Target, a DUF1476 family protein from Rhodobacterales: MTTFDDREAAFENKFAHDETMKFAATARACKRVALWVARCLGMGREDAENYAQNLMMDDIHEAGHSDFMARLRQDLRGRIPDADLHRKMDEELATAMDEIQSDPSLNPA

Starting nanobody, numbered sequentially along the chain: EVQLVESGGGVVQPGGSLRLSCVASRILSSLIVMAWYRQTPGNQRDWLATIITGDRKYYADSVKGRFTVSRDNAKNTVYLQMNSLRPEDTALYYCRDLADLYWGQGTLVTVSS

Folding the sequences together gives this model.
């Protein structure tokens, strides 16, 4: 039986889940950008993974990822133009969101 | 190769408690954003809880106050503490790595008297 309060709770539940999926898309994109940057910096696989994880754990939060981007710029020391870094991030965000929204295991037919 | 392995399921009486564990492969898991879902036969998987870096936690309304998600990064493990269990909590429980989109195989929880 659905009351007005039950309908509002169901909407808020879906909204909360969708917000965590948006954060997941951000985390997925940030991981890929950080690994790409680590490769530009000449890191080996294990070091690159540690670099990316530390940045994501420290500098990604619900308010945004500007600190994450600032840390990447600082570490790059001009090896990649800012515009190219931001373009890479925008591309990876779009890709991550598409991958999450089209995941067939989450949305079975 | 990614492996998420859930454990801790079993049969429990109404009002009882269980603690589920999800152990992630060292090679591929970052534990940045991890979630728990459950599924009954013939239905979609229902989201229950998410934990992200900094231990921020989100819960579905149906489990708020009864379920708690947590993690132990040293053991590469995420937990779901389930209290005040009800027969409608009977389901196959899955963990998921939301950043890399991996699922575990599931662990069965049965709540019956």
């Amino acid at each position: 039986m659905t009351t007005f309060d039950d309908r509002e709770a169901a909407f808020e539940n879906k909204f909360a889940h969708d917000e965590t999926m948006k954060f997941a898309a951000t985390a997925r994109a940030c991981k890929r950008v950080a690994l790409w940057v680590a490769r530009c910096l000449g890191m080996g696989r294990e070091d690159a993974e540690n670099y990316a994880q530390n940045l994501m754990m420290d500098d990604i939060h619900e308010a945004g990822h500007s600190d994450f981007m600032a840390r990447l710029r600082q570490d790059l020391r001009g090896r990649i133009p800012d515009a190219d870094l931001h373009r890479k991030m925008d591309e990876e965000l779009a890709t991550a969101m598409d991958e999450i929204q089209s995941d067939p295991s989450l949305n079975p037919a | 190769e990614v492996q998420l392995v859930e454990s801790g399921g079993g049969v429990v009486q109404p009002g009882g408690s269980l603690r589920l564990s999800c152990v992630a492969s060292r090679i591929l898991s970052s534990l940045i954003v991890m979630a728990w879902y459950r599924q009954t036969p013939g239905n979609q998987r229902d989201w229950l809880a998410t934990i992200i870096t900094g231990d921020r936690k989100y819960y579905a309304d149906s489990v708020k106050g009864r379920f708690t998600v947590s993690r132990d990064n040293a053991k590469n493990t995420v937990y779901l503490q389930m209290n005040s269990l009800r027969p409608e909590d009977t389901a196959l429980y899955y963990c998921r790595d939301l950043a890399d989109l991996y699922w575990g195989q599931g662990t069965l929880v049965t709540v019956s008297s």

All structures and binding outcomes here are computed, and none is measured experimentally.

## Mutant 1: T50L/L101Y

In the starting binder, T50 (CDR2) packs against target T20, and L101 (CDR3) against target R28 and I100. Once T50L/L101Y is made, the predicted interaction is undermined. No reliable bound arrangement emerges. Either larger side chain might crowd the helical surface, and the starting design remains the current lead.

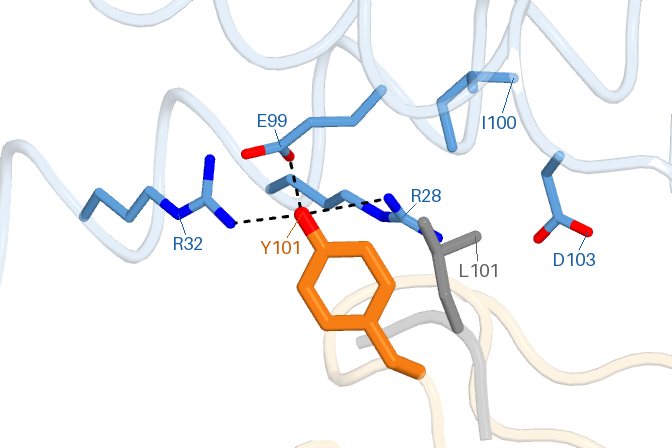
Binder L101Y near target R28, E99 and I100, with the old side chain gray, the new one orange and target residues blue. Dashes in these pictures mark polar contacts in a single prediction; the discussion ignores those that don't recur across predictions.

## Mutant 2: L98W/L101I

Binder L98 (CDR3) touches target M21 and A24, while L101 meets target R28 and I100. Versus the current lead, L98W/L101I is predicted to be the weaker binder and is dropped. Its placement is again uncertain, so tryptophan's bulk and isoleucine's branching are only possible causes.

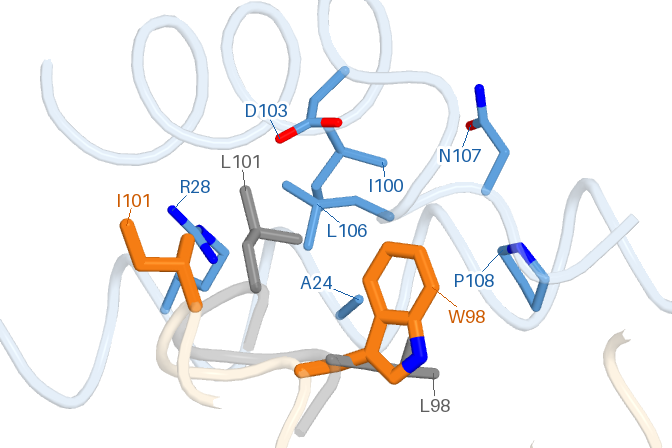
Binder L98W/L101I with target A24, R28, I100 and L106.

## Mutant 3: R56K/A99V

Binder R56 (CDR2) forms a salt bridge with target E62, and the backbone of A99 (CDR3) hydrogen-bonds to target R28. R56K/A99V is predicted to bind more strongly and becomes the current lead.

K56 still touches E62 but loses the salt bridge. V99 keeps the backbone bond and adds packing against target A27, R28, K31 and M56. This added nonpolar contact plausibly explains the gain, although the mutations are not separated.

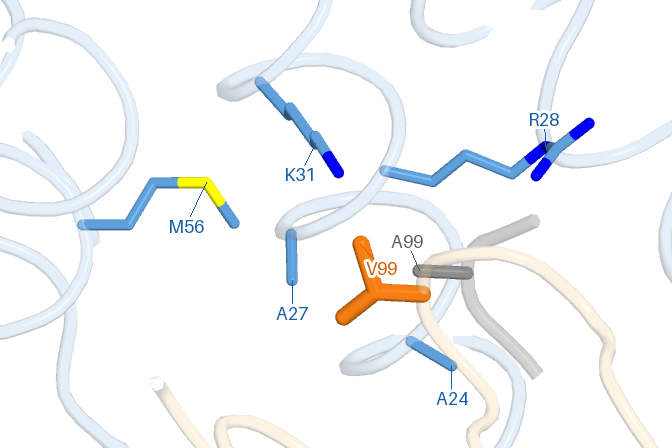
Binder A99V with target A27, R28, K31 and M56.

## Mutant 4: T53I/Y58M

In the current lead's CDR2, T53 hydrogen-bonds to the backbone of target I60, and Y58 rests on target T20. Under T53I/Y58M, predicted binding is better, and both mutations are carried forward.

I53 trades the hydrogen bond for packing on target M57, while M58 spans target E19 and T20. The binder's framework also gains contacts with target L106 and N107. Nonpolar side chains may fit this edge better, but neither mutation can be credited alone.

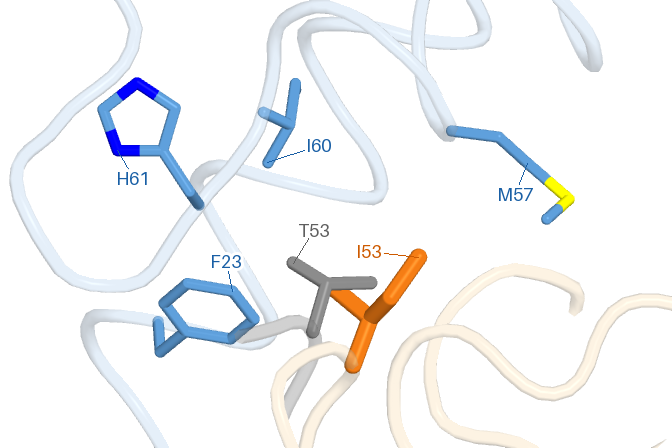
Binder T53I with target F23, M57 and I60.

## Mutant 5: D55G/V99A

Binder D55 (CDR2) has no stable target contact, whereas V99 packs against target K31 and M56 and bonds through its backbone to R28. Following D55G/V99A, the target is expected to be bound far worse, so the current lead stands.

G55 makes no lasting contact either, and A99 retains only the backbone bond. Losing valine's packing is the likely cause, though glycine could also loosen CDR2.

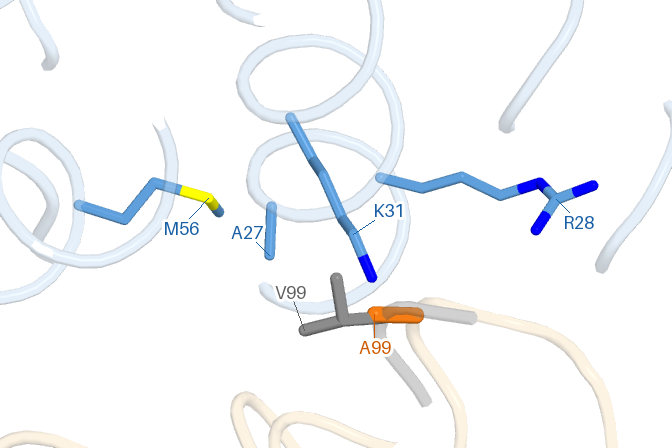
Binder V99A with target A27, R28, K31 and M56.

## Mutant 6: L98I

Binder L98 now packs against target A24. With L98I, binding is expected to increase, and this mutant becomes the current lead.

I98 contacts target M21 and L106, and the binder shifts. CDR1 gains backbone hydrogen bonds, from R26 and S29 to target Q53 and from L28 to target K31, while framework contacts with target L106 and N107 disappear. The two side chains are isomers, so shape probably drives the gain by reseating the binder.

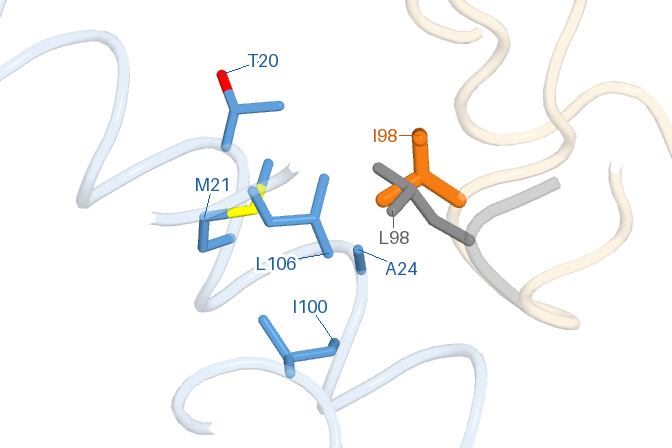
Binder L98I with target M21, A24 and L106.

## Mutant 7: K57T/I98L

Binder K57 (CDR2) lacks a consistent target partner, and I98 packs against target M21 and L106. Once K57T/I98L is made, the modelled interaction is weakened, and the pair is discarded.

T57 is similarly unengaged. L98 returns to target A24, the binder moves, and the backbone bonds from its R26 and L28 are lost. This largely mirrors mutant 6, implicating position 98.

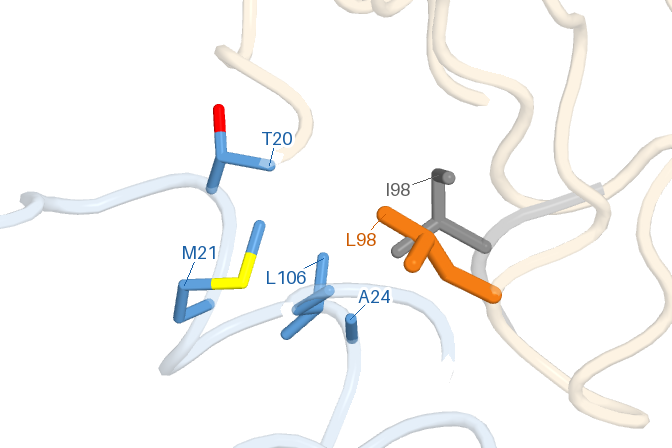
Binder I98L with target M21, A24 and L106.

## Mutant 8: R26V/S30E

In CDR1, the R26 backbone bonds to target Q53, and S30 only grazes target Q53, M56 and M57. Versus the current lead, R26V/S30E is predicted to be the weaker binder and is not kept.

V26 holds no stable contact. E30 touches target M56 and forms a salt bridge with target K31. That bridge may not repay the lost hydrogen bond or the cost of stripping water from glutamate.

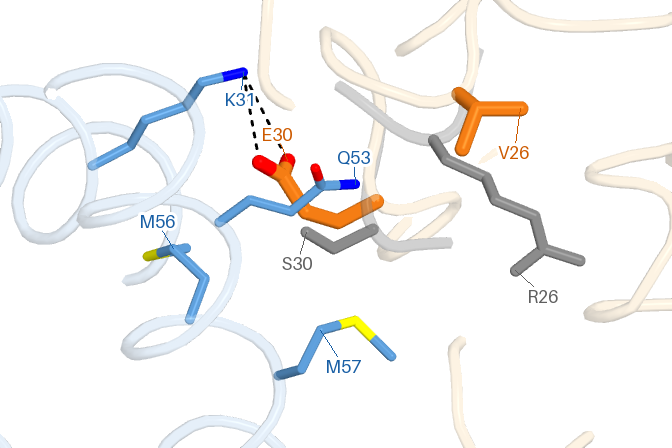
Binder R26V/S30E with target K31, Q53, M56 and M57.

## Mutant 9: L28F

Binder L28 hydrogen-bonds to target K31 through its backbone. L28F is predicted to bind about as strongly as the current lead, which is retained.

F28 preserves the bond, as suits a contact made by the main chain. Binder E1 gains a salt bridge with target R45 and V99 loses contact with target A24, with no evident net effect.

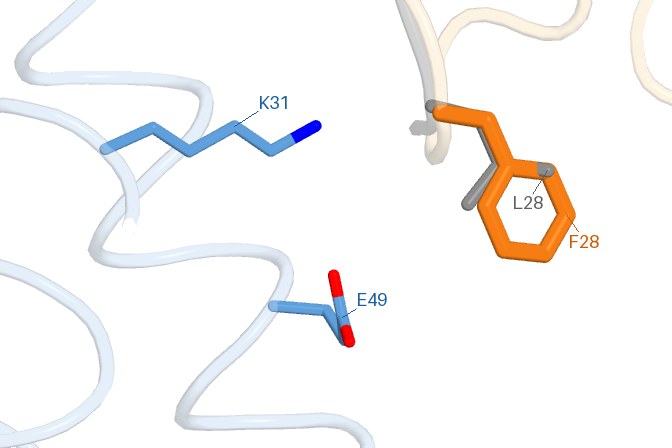
Binder L28F with target K31 and E49.

## Mutant 10: G54Q/D100T

Binder G54 (CDR2) brushes target E62. D100 (CDR3) forms a salt bridge with target K31 and a backbone bond to target R28. Under G54Q/D100T, predicted binding is essentially unaffected, and the current lead stays.

Q54 skims target I60, and T100 keeps only the backbone bond. The salt bridge may be worth little, or new CDR1 packing on target A27 and E49 may compensate.

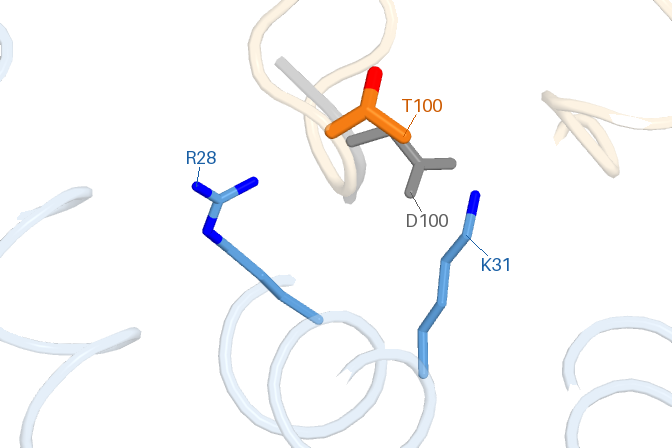
Binder D100T with target R28 and K31.

## Mutant 11: L28F/D55G

Binder L28 bonds to target K31 through its backbone, while D55 has no regular partner. Following L28F/D55G, the target is expected to be bound about as well as before, and neither mutation is adopted. F28 keeps the bond and G55 stays unengaged, suggesting that neither side chain contributes much.

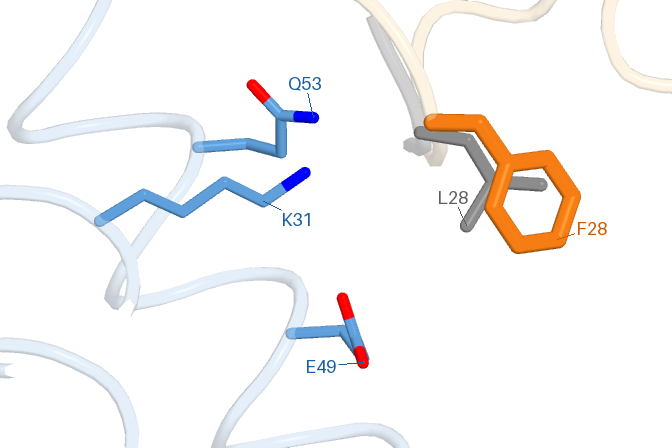
Binder L28F with target K31, E49 and Q53.

## Mutant 12: D55G

Binder D55, which makes no persistent target contact, is here mutated alone. With D55G, binding is expected to stay roughly level, leaving the current lead in place.

G55 forms no contact of note, although binder I52 gains one with target E62. This tolerance points to V99A as the cause of the large drop in mutant 5, albeit in a different background.

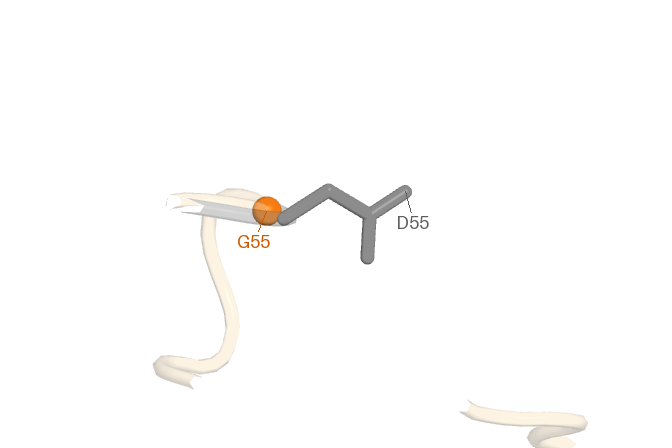
Binder D55G, with no target residue close enough to draw.

## Mutant 13: S30Q/V99W

Binder S30 lightly touches target Q53, M56 and M57. V99 sits against target A24, A27 and R28, with a backbone bond to R28. Once S30Q/V99W is made, the predicted interaction is severely undermined, and the mutant is set aside.

The complex cannot be modelled reliably. Tryptophan is probably too large for valine's site, though S30Q may contribute.

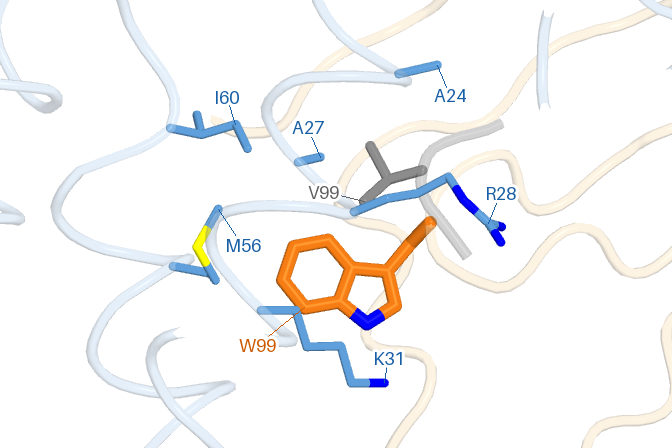
Binder V99W with target A24, A27, R28, K31 and M56.

## Mutant 14: L28F/K57T

The backbone of binder L28 engages target K31, and K57 has no settled contact. Versus the current lead, L28F/K57T is predicted to be about an equally good binder and does not replace it.

F28 maintains the bond and T57 gains no partner. K57T thus appears harmless, further implicating I98L in mutant 7.

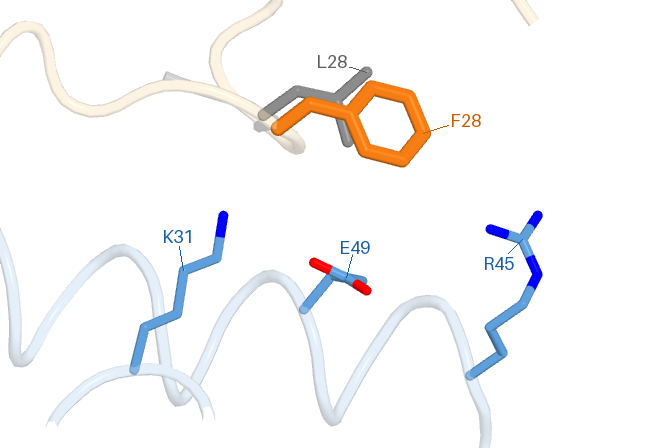
Binder L28F with target K31, R45 and E49.

## Mutant 15: I52Y

Binder I52 (CDR2) packs against target T20 and F23. I52Y is predicted to bind more weakly than the current lead and is not retained.

Y52 keeps both contacts and adds a hydrogen bond to T20. However, binder M58 loses its packing on T20, and D100 its packing on target K31. The larger ring may disturb neighboring contacts worth more than the new bond.

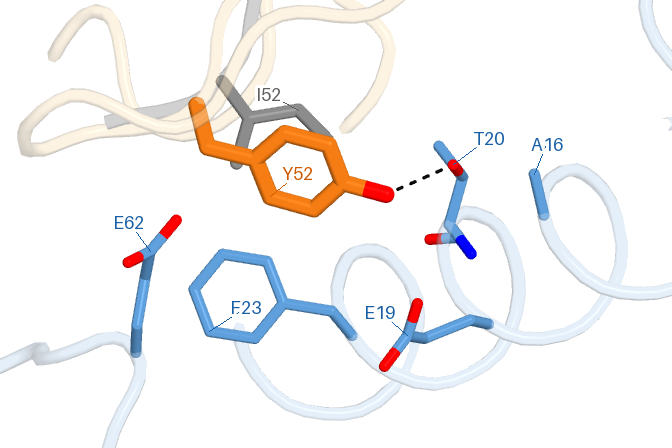
Binder I52Y with target T20, F23 and E62.

## Mutant 16: S30H/V99Q

Binder S30 makes glancing contact with target Q53, M56 and M57, while V99 packs against target A24, A27 and R28. Under S30H/V99Q, predicted binding is far worse, and the current lead is unchanged.

H30 finds no stable partner. Q99 keeps A27 and R28, including the backbone bond, but loses A24. The binder shifts, giving up the R26 and L28 backbone bonds and the packing of I32 on target F23. A longer, polar side chain probably fits valine's site poorly, although S30H may share responsibility.

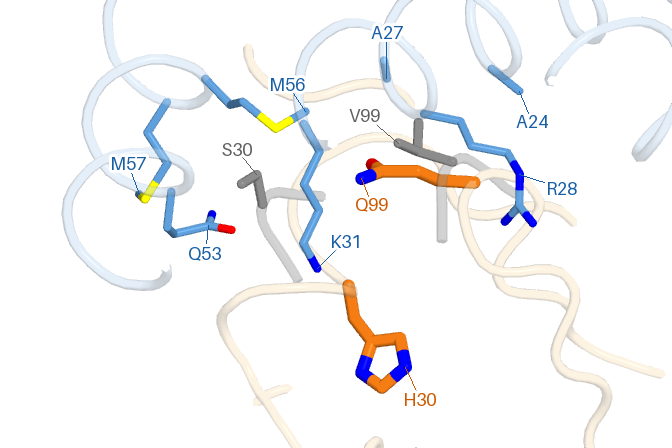
Binder S30H/V99Q with target A24, A27, R28, Q53 and M56.

## What the predictions favor

The best design overall is mutant 6, carrying T53I/R56K/Y58M/L98I/A99V. It is predicted to bind far better than the starting nanobody, with a confidently modelled interface.

Final sequence: EVQLVESGGGVVQPGGSLRLSCVASRILSSLIVMAWYRQTPGNQRDWLATIIIGDKKMYADSVKGRFTVSRDNAKNTVYLQMNSLRPEDTALYYCRDIVDLYWGQGTLVTVSS

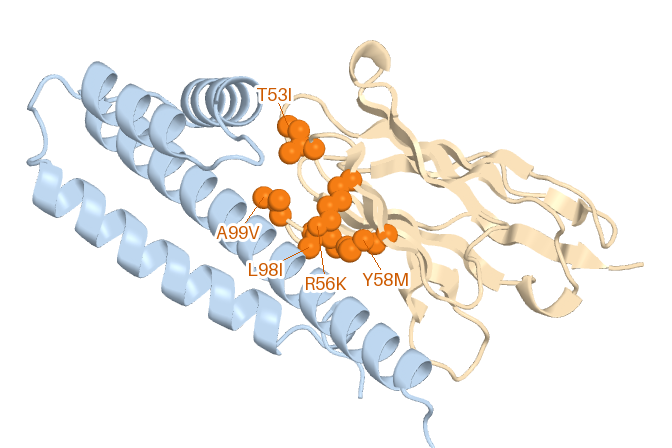
The final complex, with the target pale blue, the binder pale orange and the mutated side chains as orange spheres.

The predictions favor compact nonpolar side chains against the target helix spanning T20 to K31. Binder position 98 prefers isoleucine to leucine, reaching target M21 and L106. Position 99 appears to need valine against target A24, A27 and R28: mutants with alanine, glutamine or tryptophan all fare far worse, though each carries a second mutation. Binder I32, V33, I52 and I53 cluster on target F23, and M58 covers target A16 and T20.

Polar anchoring comes largely from the binder's backbone, with CDR1 bonding to target Q53 and K31, and CDR3 to target R28. Binder R96 pairs with target D103, while the D100 salt bridge appears dispensable. Binder positions 28, 54, 55 and 57 tolerate the mutations tried.

The predictions argue against tyrosine at binder position 52 and, less conclusively, against enlarging positions 30, 50 and 98 or replacing R26 or L101. An extra hydrogen bond or salt bridge is unlikely to help if existing packing or backbone bonds are lost with it.